# Side-chain changes in a minibinder against the bS18 N-acetyltransferase

The target was [ribosomal protein bS18]-alanine N-acetyltransferase from Gammaproteobacteria, and the binder was an 81-residue minibinder.

Target sequence: MSDFHIRQMELSDLDAIQAIEQQVYPFPWASQIFIDSMEAGSLLVVMERQQRIIGYAVQSTAAGESQLLNIAIAPSEQGRGLGRVLLQWLIEQARNANSEMIFLEVRFSNQTAQSLYESMGFNEIGMRKAYYRVQGGKREDALVYALQLLSDDYFGSVSETIG

Starting binder: MEFKEITREEFKDFYDGGGRKEFAFYFIQFKYYLEEYYGDDDGDDFSVSDFELDDLFELFIEYIKEQKELREEALEIFKEQ

Modelled complex:
């Protein structure tokens, strides 16, 4: 069993995070984007095992919506269900913040991440054409997914209007 | 949840370091959106300061409009669950 915990990201984590970014993403976030997200009040967390960062995420919540902006597991730790654990934790944070839904974008080519999101109840809801860069000057579509978090009060109000 | 339209003067005030928290939320997402569309293969970082303020405002309005449309589509799909 894994002995990890999730904690708030700190500026001192950014070198380790950048190392993972370089391994996981074809166009890694610059450290300044992480810093800007901290200043904007986003939820930035790391998953840590024995003082080693093994994953991280950035999620923004405001006005009853959450956006999952970045989620990664270190390559040496992938394939062990840690992405699901981190994503489930982030879903609970969005619920605790009274978000009605979570949005995310994912590369059309990233079937592993798409399968994970679908298995956790996310629905494909749209597309951003040619959103992601691909090496060689090409571009790739993003799929947009959403997860519903609050349903009964909203749908109950609509039902009573109809009835 | 409502997102009220931002005026040009509110956007300028926010951009100059004034700030309502809900604009910070959308602006950080917007910066990431711009990085994906306008960042290049050579690894040169995009900077919002490379845009004229009026152009940046128009792009932000288009971004917000797109987000509203995605939310509307999500709500339609959730009804079918």
């Amino acid at each position: 069993m894994s002995d990890f915990h999730i904690r708030q990201m700190e500026l001192s984590d950014l070198d380790a995070i950048q190392a993972i970014e370089q391994q996981v993403y074809p166009f890694p976030w610059a450290s300044q984007i992480f810093i800007d997200s901290m200043e904007a009040g986003s939820l930035l967390v790391v998953m840590e095992r024995q003082q080693r960062i093994i994953g991280y995420a950035v999620q923004s919540t405001a006005a009853g919506e959450s956006q999952l902006l970045n989620i990664a597991i270190a390559p040496s730790e992938q394939g062990r269900g840690l992405g699901r654990v981190l994503l489930q934790w982030l879903i609970e944070q969005a619920r605790n913040a009274n978000s009605e839904m979570i949005f995310l974008e994912v590369r059309f080519s990233n079937q592993t991440a798409q399968s994970l999101y679908e298995s956790m109840g996310f629905n494909e809801i749209g597309m951003r054409k040619a959103y992601y860069r691909v090496q060689g000057g090409k571009r790739e579509d993003a799929l947009v997914y959403a997860l519903q978090l609050l349903s009964d009060d909203y749908f109950g109000s609509v039902s009573e209007t109809i009835g | 949840m409502e997102f009220k339209e931002i005026t040009r003067e509110e956007f300028k005030d926010f951009y100059d370091g004034g700030g309502r928290k809900e604009f910070a939320f959308y602006f950080i997402q917007f910066k990431y959106y711009l990085e994906e569309y306008y960042g290049d293969d050579d690894g040169d970082d995009f900077s919002v300061s490379d845009f004229e303020l009026d152009d940046l405002f128009e792009l932000f309005i288009e971004y917000i409009k797109e987000q509203k449309e995605l939310r509307e589509e999500a709500l339609e799909i959730f009804k079918e669950q």

All structures and outcomes here were computed rather than measured, with each effect judged by comparing one predicted interface with another.

## The site

The starting binder met the target mainly through two helices. Helix 2 ran from target Thr61 and Ala62, past Asp36 and Trp29, to Tyr131, Tyr132 and Arg133. Helix 3 lay across a largely hydrophobic strand surface that included target Met101, Phe103, Ile125 and Ala146, and also made polar contacts with target Arg128, Glu65 and Glu100.

Every change was made in the binder, and each variant was compared with the baseline, meaning the best design up to that point.

## Y32K + E73Q + I77Y

The variant Y32K + E73Q + I77Y was predicted to be tolerated, without gain, so the starting design remained the baseline. Binder Lys32 kept the tyrosine's contact with target Trp29 and added packing against Leu69, a salt bridge to Glu105 and a hydrogen bond to Tyr131. Binder Tyr77 gained a hydrogen bond to target Asn123, while binder Gln73 only grazed target Ile125. Gains and losses may have cancelled, or each may have been small.

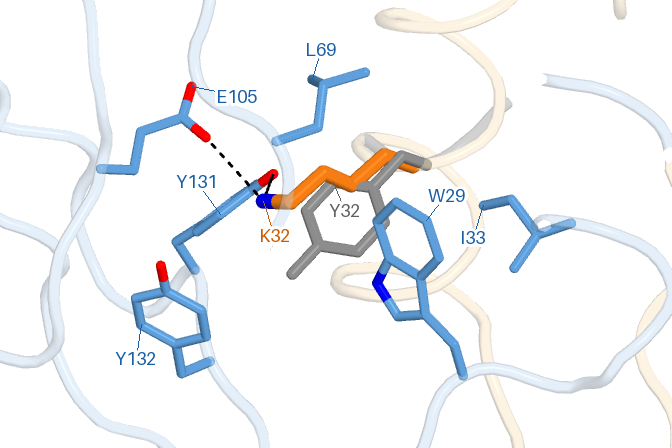
Y32K near target Trp29, Leu69, Glu105 and Tyr131, with the old side chain in gray, the new one in orange and target residues in blue. Only one of the repeated predictions is pictured each time, with dashes for its possible hydrogen bonds; a bond that most other predictions lack is treated as absent in the text.

## E35D + K79S

Predicted to be neutral, E35D + K79S was not kept. The shorter binder Asp35 still formed a salt bridge with target Arg133 and also met Ile33, suggesting that either acid fitted here. Binder position 79 had no lasting contact as lysine or serine.

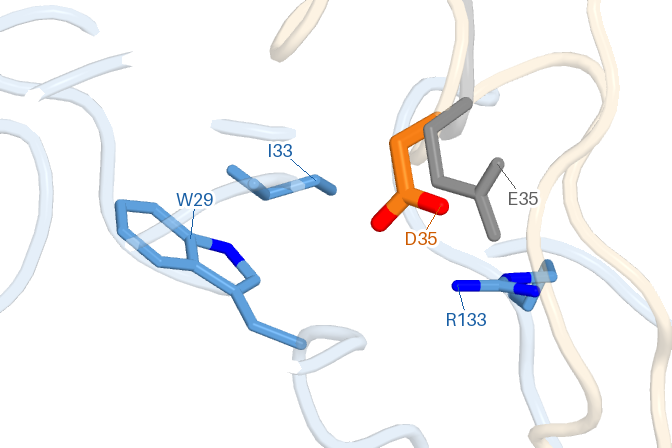
E35D beside target Trp29, Ile33 and Arg133.

## G17N + F25Y

G17N + F25Y was predicted to be advantageous and became the baseline. Binder Phe25 had rested against target Thr61 and Ala62. Tyrosine extended that packing to target Ser60, Glu65, Ser66 and Gln67, and hydrogen-bonded to Glu65. A ring bearing a hydroxyl plausibly suited this polar stretch of strand. Binder position 17 stayed off the interface, making F25Y the likelier cause, although it was not tested alone.

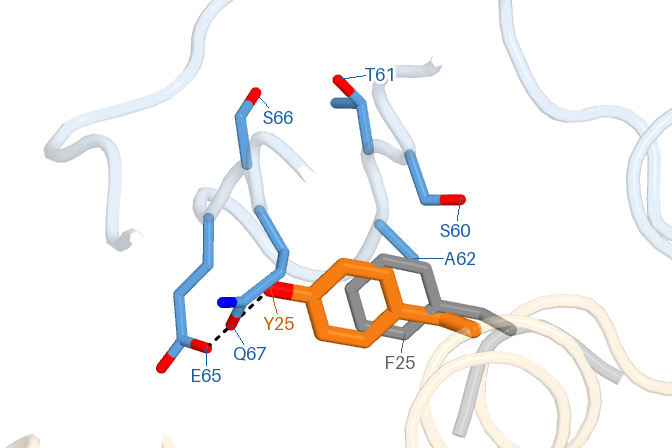
F25Y among target Ser60, Thr61, Ala62, Glu65, Ser66 and Gln67.

## Y32K + E35F + D45N

The prediction for Y32K + E35F + D45N was advantageous, and all three changes were carried forward. Binder Lys32 gave up the tyrosine's contacts with target Ile33 and Ser37, but paired with Glu105 and hydrogen-bonded to Tyr131 while staying against Trp29 and Leu69. Binder Glu35 had only brushed target Arg133, whereas phenylalanine covered target Trp29 and Ile33 and made a backbone hydrogen bond to Arg133. Binder position 45 remained marginal.

Y32K had brought no net gain in its earlier combination. The benefit may therefore have come from the new ring on a hydrophobic patch, or from the ring and lysine together.

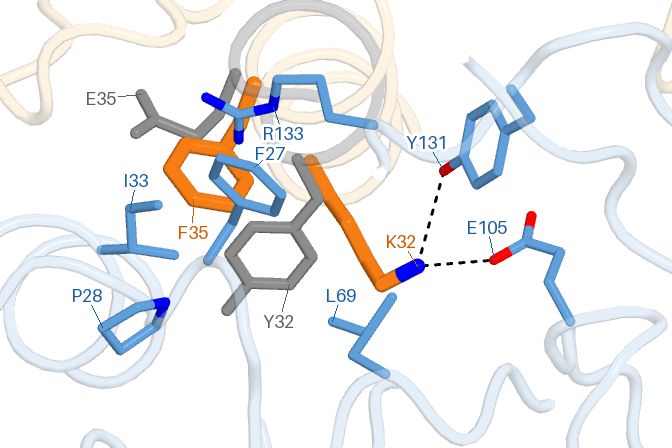
Y32K and E35F with target Ile33, Leu69, Glu105, Tyr131 and Arg133.

## Y37L + E73N

Y37L + E73N was predicted to be tolerated but did not displace the baseline. Binder Leu37 still lay against target Tyr131, though without a hydroxyl it lost the hydrogen bond to the backbone of target Lys129. Binder Asn73 added one to the backbone of target Ile125, which may have compensated.

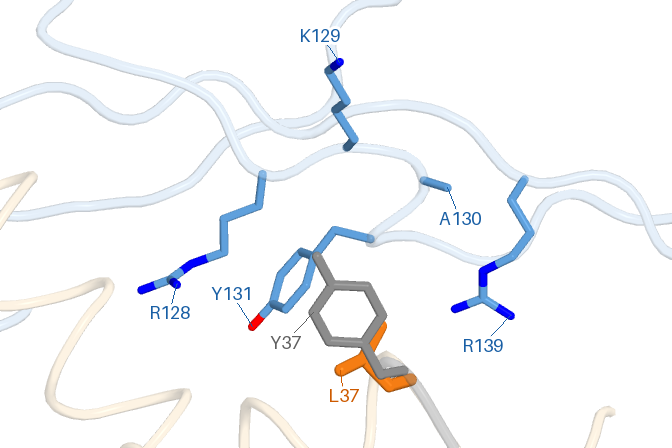
Y37L near target Arg128, Lys129 and Tyr131.

## K32P + E73R

K32P + E73R was predicted to be severely damaging and was discarded. Binder Pro32 lost the salt bridge to target Glu105, the hydrogen bond to Tyr131 and the packing against Trp29 and Leu69. Binder Arg73 scarcely reached target Ile125. The whole binder shifted, and its residues 25, 28 and 29 each lost contacts. Proline lacks the amide hydrogen that a helix needs, so distortion of helix 2 was a likely cause, though E73R may have contributed.

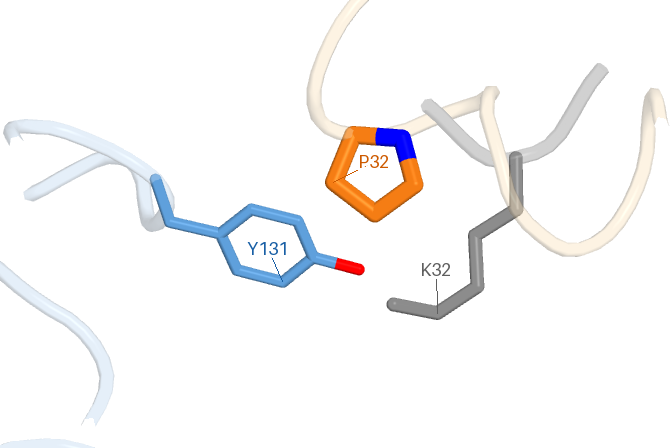
K32P near target Tyr131, with the old binder superimposed on the new pose.

## E36D + A74F

For E36D + A74F, the predicted effect was strongly damaging, and the baseline stood. Binder Glu36 had lain against target Tyr131 and Tyr132, with a backbone hydrogen bond to Arg139, and binder Ala74 had nestled against target Phe103 and Ile125. The variant could not be placed reliably on the target, leaving no new contacts to interpret. Phenylalanine may have been too bulky for the alanine's space, aspartate may have been too short, or both.

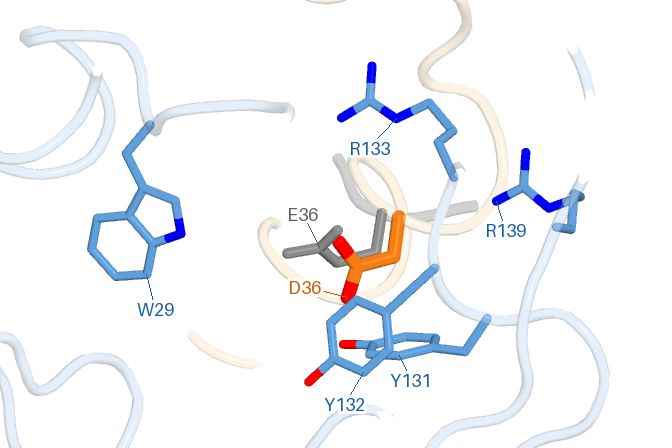
E36D near target Tyr131, Tyr132, Arg133 and Arg139, with the variant overlaid on the earlier design's pose.

## G39A + D44K + E73N

The combination G39A + D44K + E73N was predicted to be neutral and was set aside. Binder Ala39 lost the glycine's backbone hydrogen bond to target Arg133, while binder Asn73 again bonded to the backbone of target Ile125. The charge reversal at binder position 44 lay in a loop and created no stable contact.

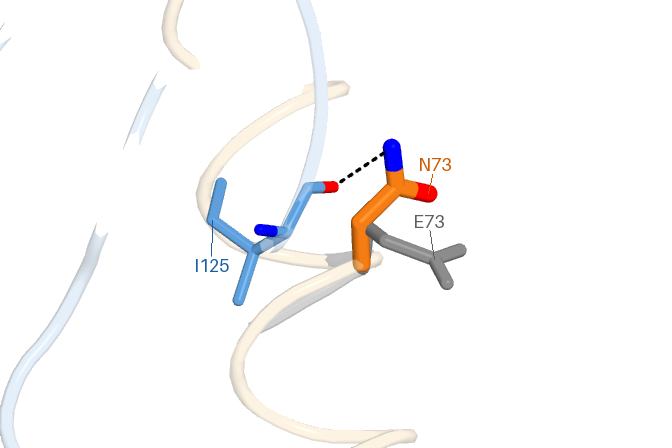
E73N beside target Ile125.

## R20D + G39A

R20D + G39A was predicted to be advantageous, and both changes entered the baseline. Binder position 20 stayed clear of the target, and this time binder Ala39 retained the backbone hydrogen bond to target Arg133. Elsewhere, binder Tyr25 recovered packing against target Ser66 and Gln67, and binder Phe35 exchanged its hydrogen bond to target Arg133 for packing.

Contacts at the changed positions did not explain the gain. An indirect effect on the loops was possible, but G39A had given no benefit with other partners.

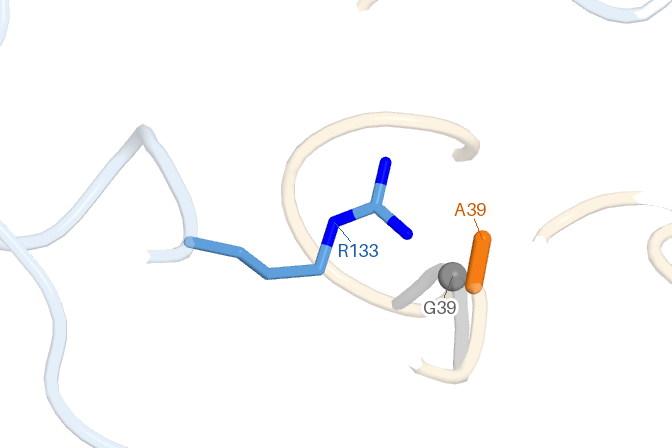
G39A next to target Arg133.

## F35Y + D41Q

F35Y + D41Q was tolerated in the prediction, leaving the baseline unchanged. Binder Tyr35 formed hydrogen bonds with target Arg133 and the backbone of Pro28, but no longer covered Trp29 and Ile33, apparently an even trade. Binder Gln41 touched target Phe27 as the aspartate had.

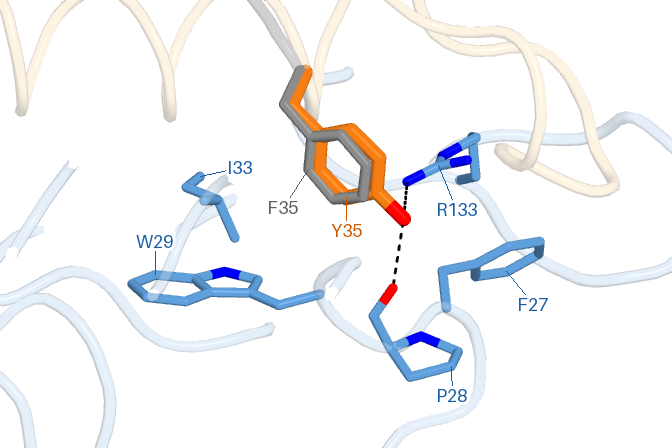
F35Y with target Pro28, Trp29, Ile33 and Arg133.

## I28L + F78D

The variant I28L + F78D was predicted to be damaging and was dropped. Binder Leu28 met the same target residues as isoleucine: Asp36, Ser37, Ala40 and Leu69. Binder Asp78, however, lost the ring's contacts with target Met101, Ala146 and Leu147, keeping only Gln148. Placing a short, charged side chain over hydrophobic surface was the more plausible cause, although the two changes were not separated.

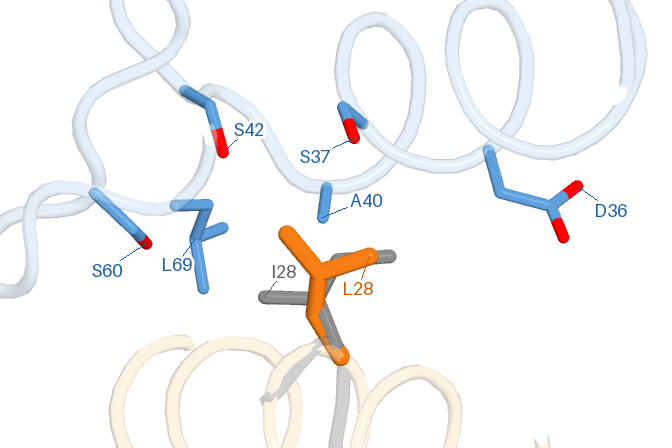
I28L among target Asp36, Ser37, Ala40 and Leu69.

## K31A + Y37V

Although predicted to be tolerated, K31A + Y37V offered no gain and was not adopted. Binder Ala31 lost the salt bridge to target Asp36. Binder Val37 lost the hydrogen bond to target Lys129 but stayed against Tyr131. Neither polar interaction seemed essential, perhaps because water competes well for such groups.

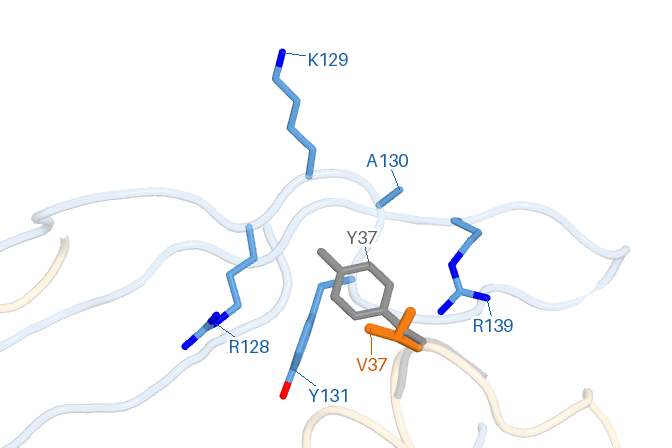
Y37V near target Lys129, Ala130 and Tyr131.

## Y37L + F78W

Y37L + F78W had a neutral predicted effect, so the baseline was retained. Binder Leu37 again kept only its packing against target Tyr131. Binder Trp78 preserved the phenylalanine's contacts and added a hydrogen bond to target Asn123, while binder Ala74 lost touch with target Phe103. Unlike aspartate, a larger aromatic side chain could still cover this patch.

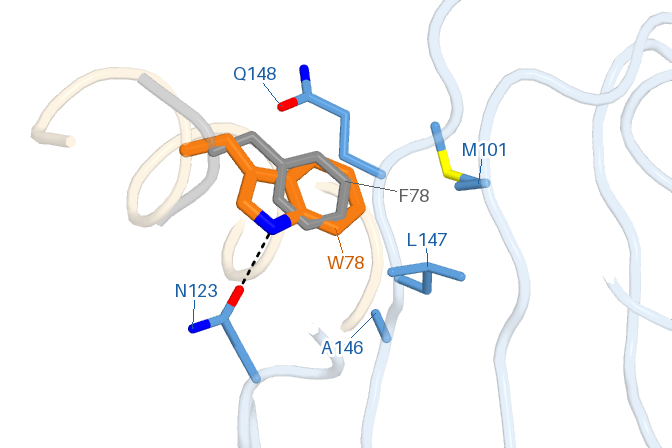
F78W with target Met101, Asn123, Ala146, Leu147 and Gln148.

## Q29L + Q67E

The pair Q29L + Q67E was predicted to be tolerated and was not carried forward. Binder Leu29 stayed against target Gln67 and also reached Leu69. At binder position 67, glutamate turned a hydrogen bond with target Arg128 into a salt bridge. That arginine already paired with binder Glu66, so a second acid may have had little to add.

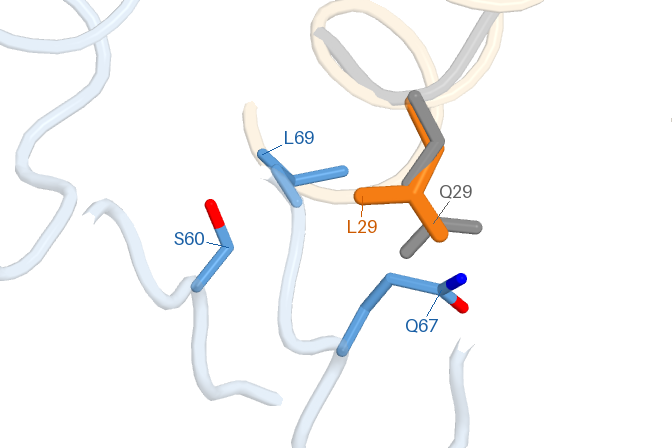
Q29L beside target Ser60, Gln67 and Leu69.

## Y26F + F78W

With Y26F + F78W, the prediction was neutral and the baseline held. Binder position 26 only skimmed target Glu65, with or without its hydroxyl. Binder Trp78 again hydrogen-bonded to target Asn123 as binder Ala74 lost target Phe103, supporting the view that the two aromatic residues were roughly interchangeable at position 78.

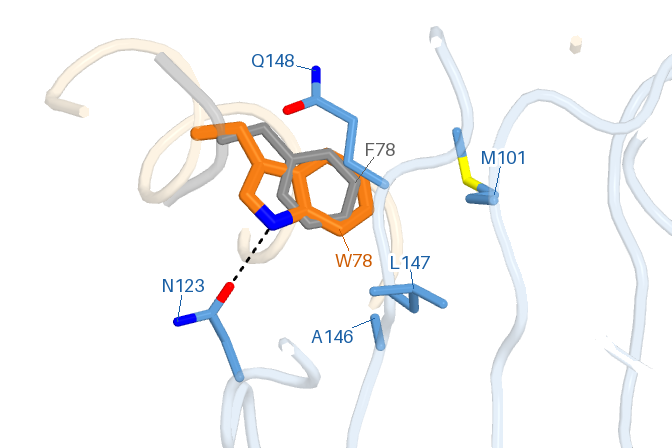
F78W against target Met101, Asn123 and Ala146 through Gln148.

## F35Y + L70M

F35Y + L70M was predicted to be tolerated, and neither change was kept. Binder Tyr35 bonded to the backbone of target Pro28 and this time retained Ile33 and Arg133, though it left Trp29. Binder Met70 covered target Ile125 and Val144 just as leucine had, consistent with their similar size and hydrophobicity.

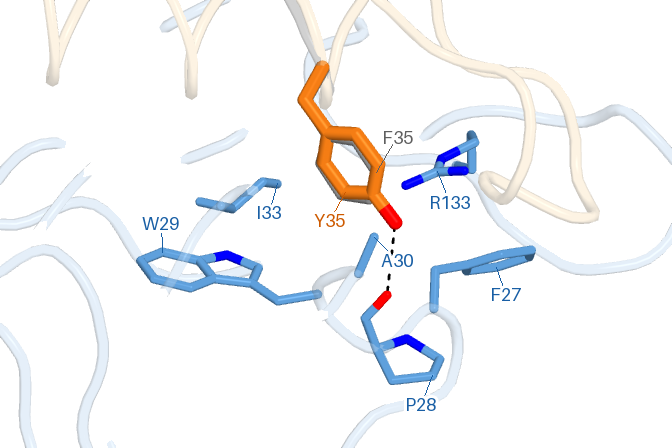
F35Y near target Pro28, Trp29, Ala30, Ile33 and Arg133.

## D41N + E66Q

D41N + E66Q was predicted to be neutral and left the baseline in place. Binder Asn41 lost contact with target Phe27, and binder Gln66 replaced the salt bridge to target Arg128 with a hydrogen bond. An uncharged polar partner appeared sufficient for that arginine.

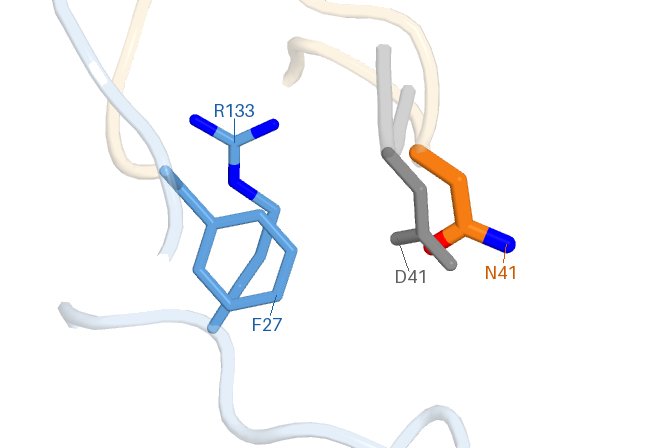
D41N with target Phe27 and Arg133.

## The resulting design

The best design carried G17N + R20D + F25Y + Y32K + E35F + G39A + D45N. It was predicted to be far better than the start, and its interface was modelled with confidence.

Final binder: MEFKEITREEFKDFYDNGGDKEFAYYFIQFKKYLFEYYADDDGDNFSVSDFELDDLFELFIEYIKEQKELREEALEIFKEQ

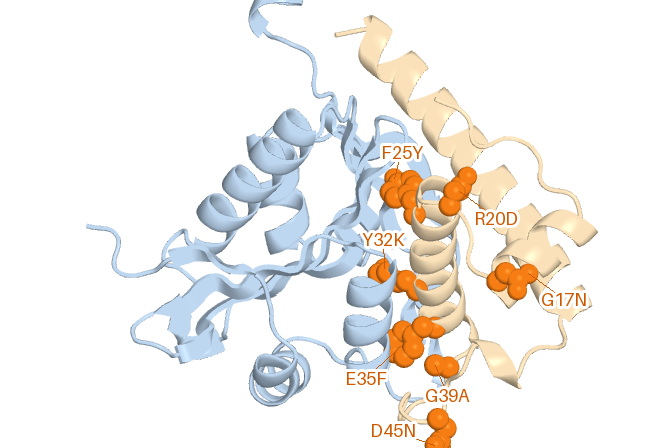
The whole final complex, with the target in pale blue, the binder in pale orange and side chains that differ from the start as orange spheres.

## What this target wants from a binder

On binder helix 2, the predictions favored tyrosine at 25 against the polar strand around target Glu65, lysine at 32 within reach of target Glu105 and Tyr131, and an aromatic ring at 35 near target Trp29, Ile33 and Arg133. Each arrived with other changes, so their individual roles remained inferences. The favored design also kept binder Glu36 against target Tyr131 and Tyr132, and carried Asp20 and Ala39 in its loops.

On binder helix 3, they favored hydrophobic cover for the target's strands: leucine or methionine at 70, the small alanine at 74, and phenylalanine or tryptophan at 78. Binder positions 31, 37, 66, 67 and 73 were more permissive, and variants that added or removed polar bonds there mostly made little difference.

The changes to avoid, each inferred from a paired variant, were proline within binder helix 2, a short acid at 78, and the combination of a shortened acid at 36 with a bulky ring at 74.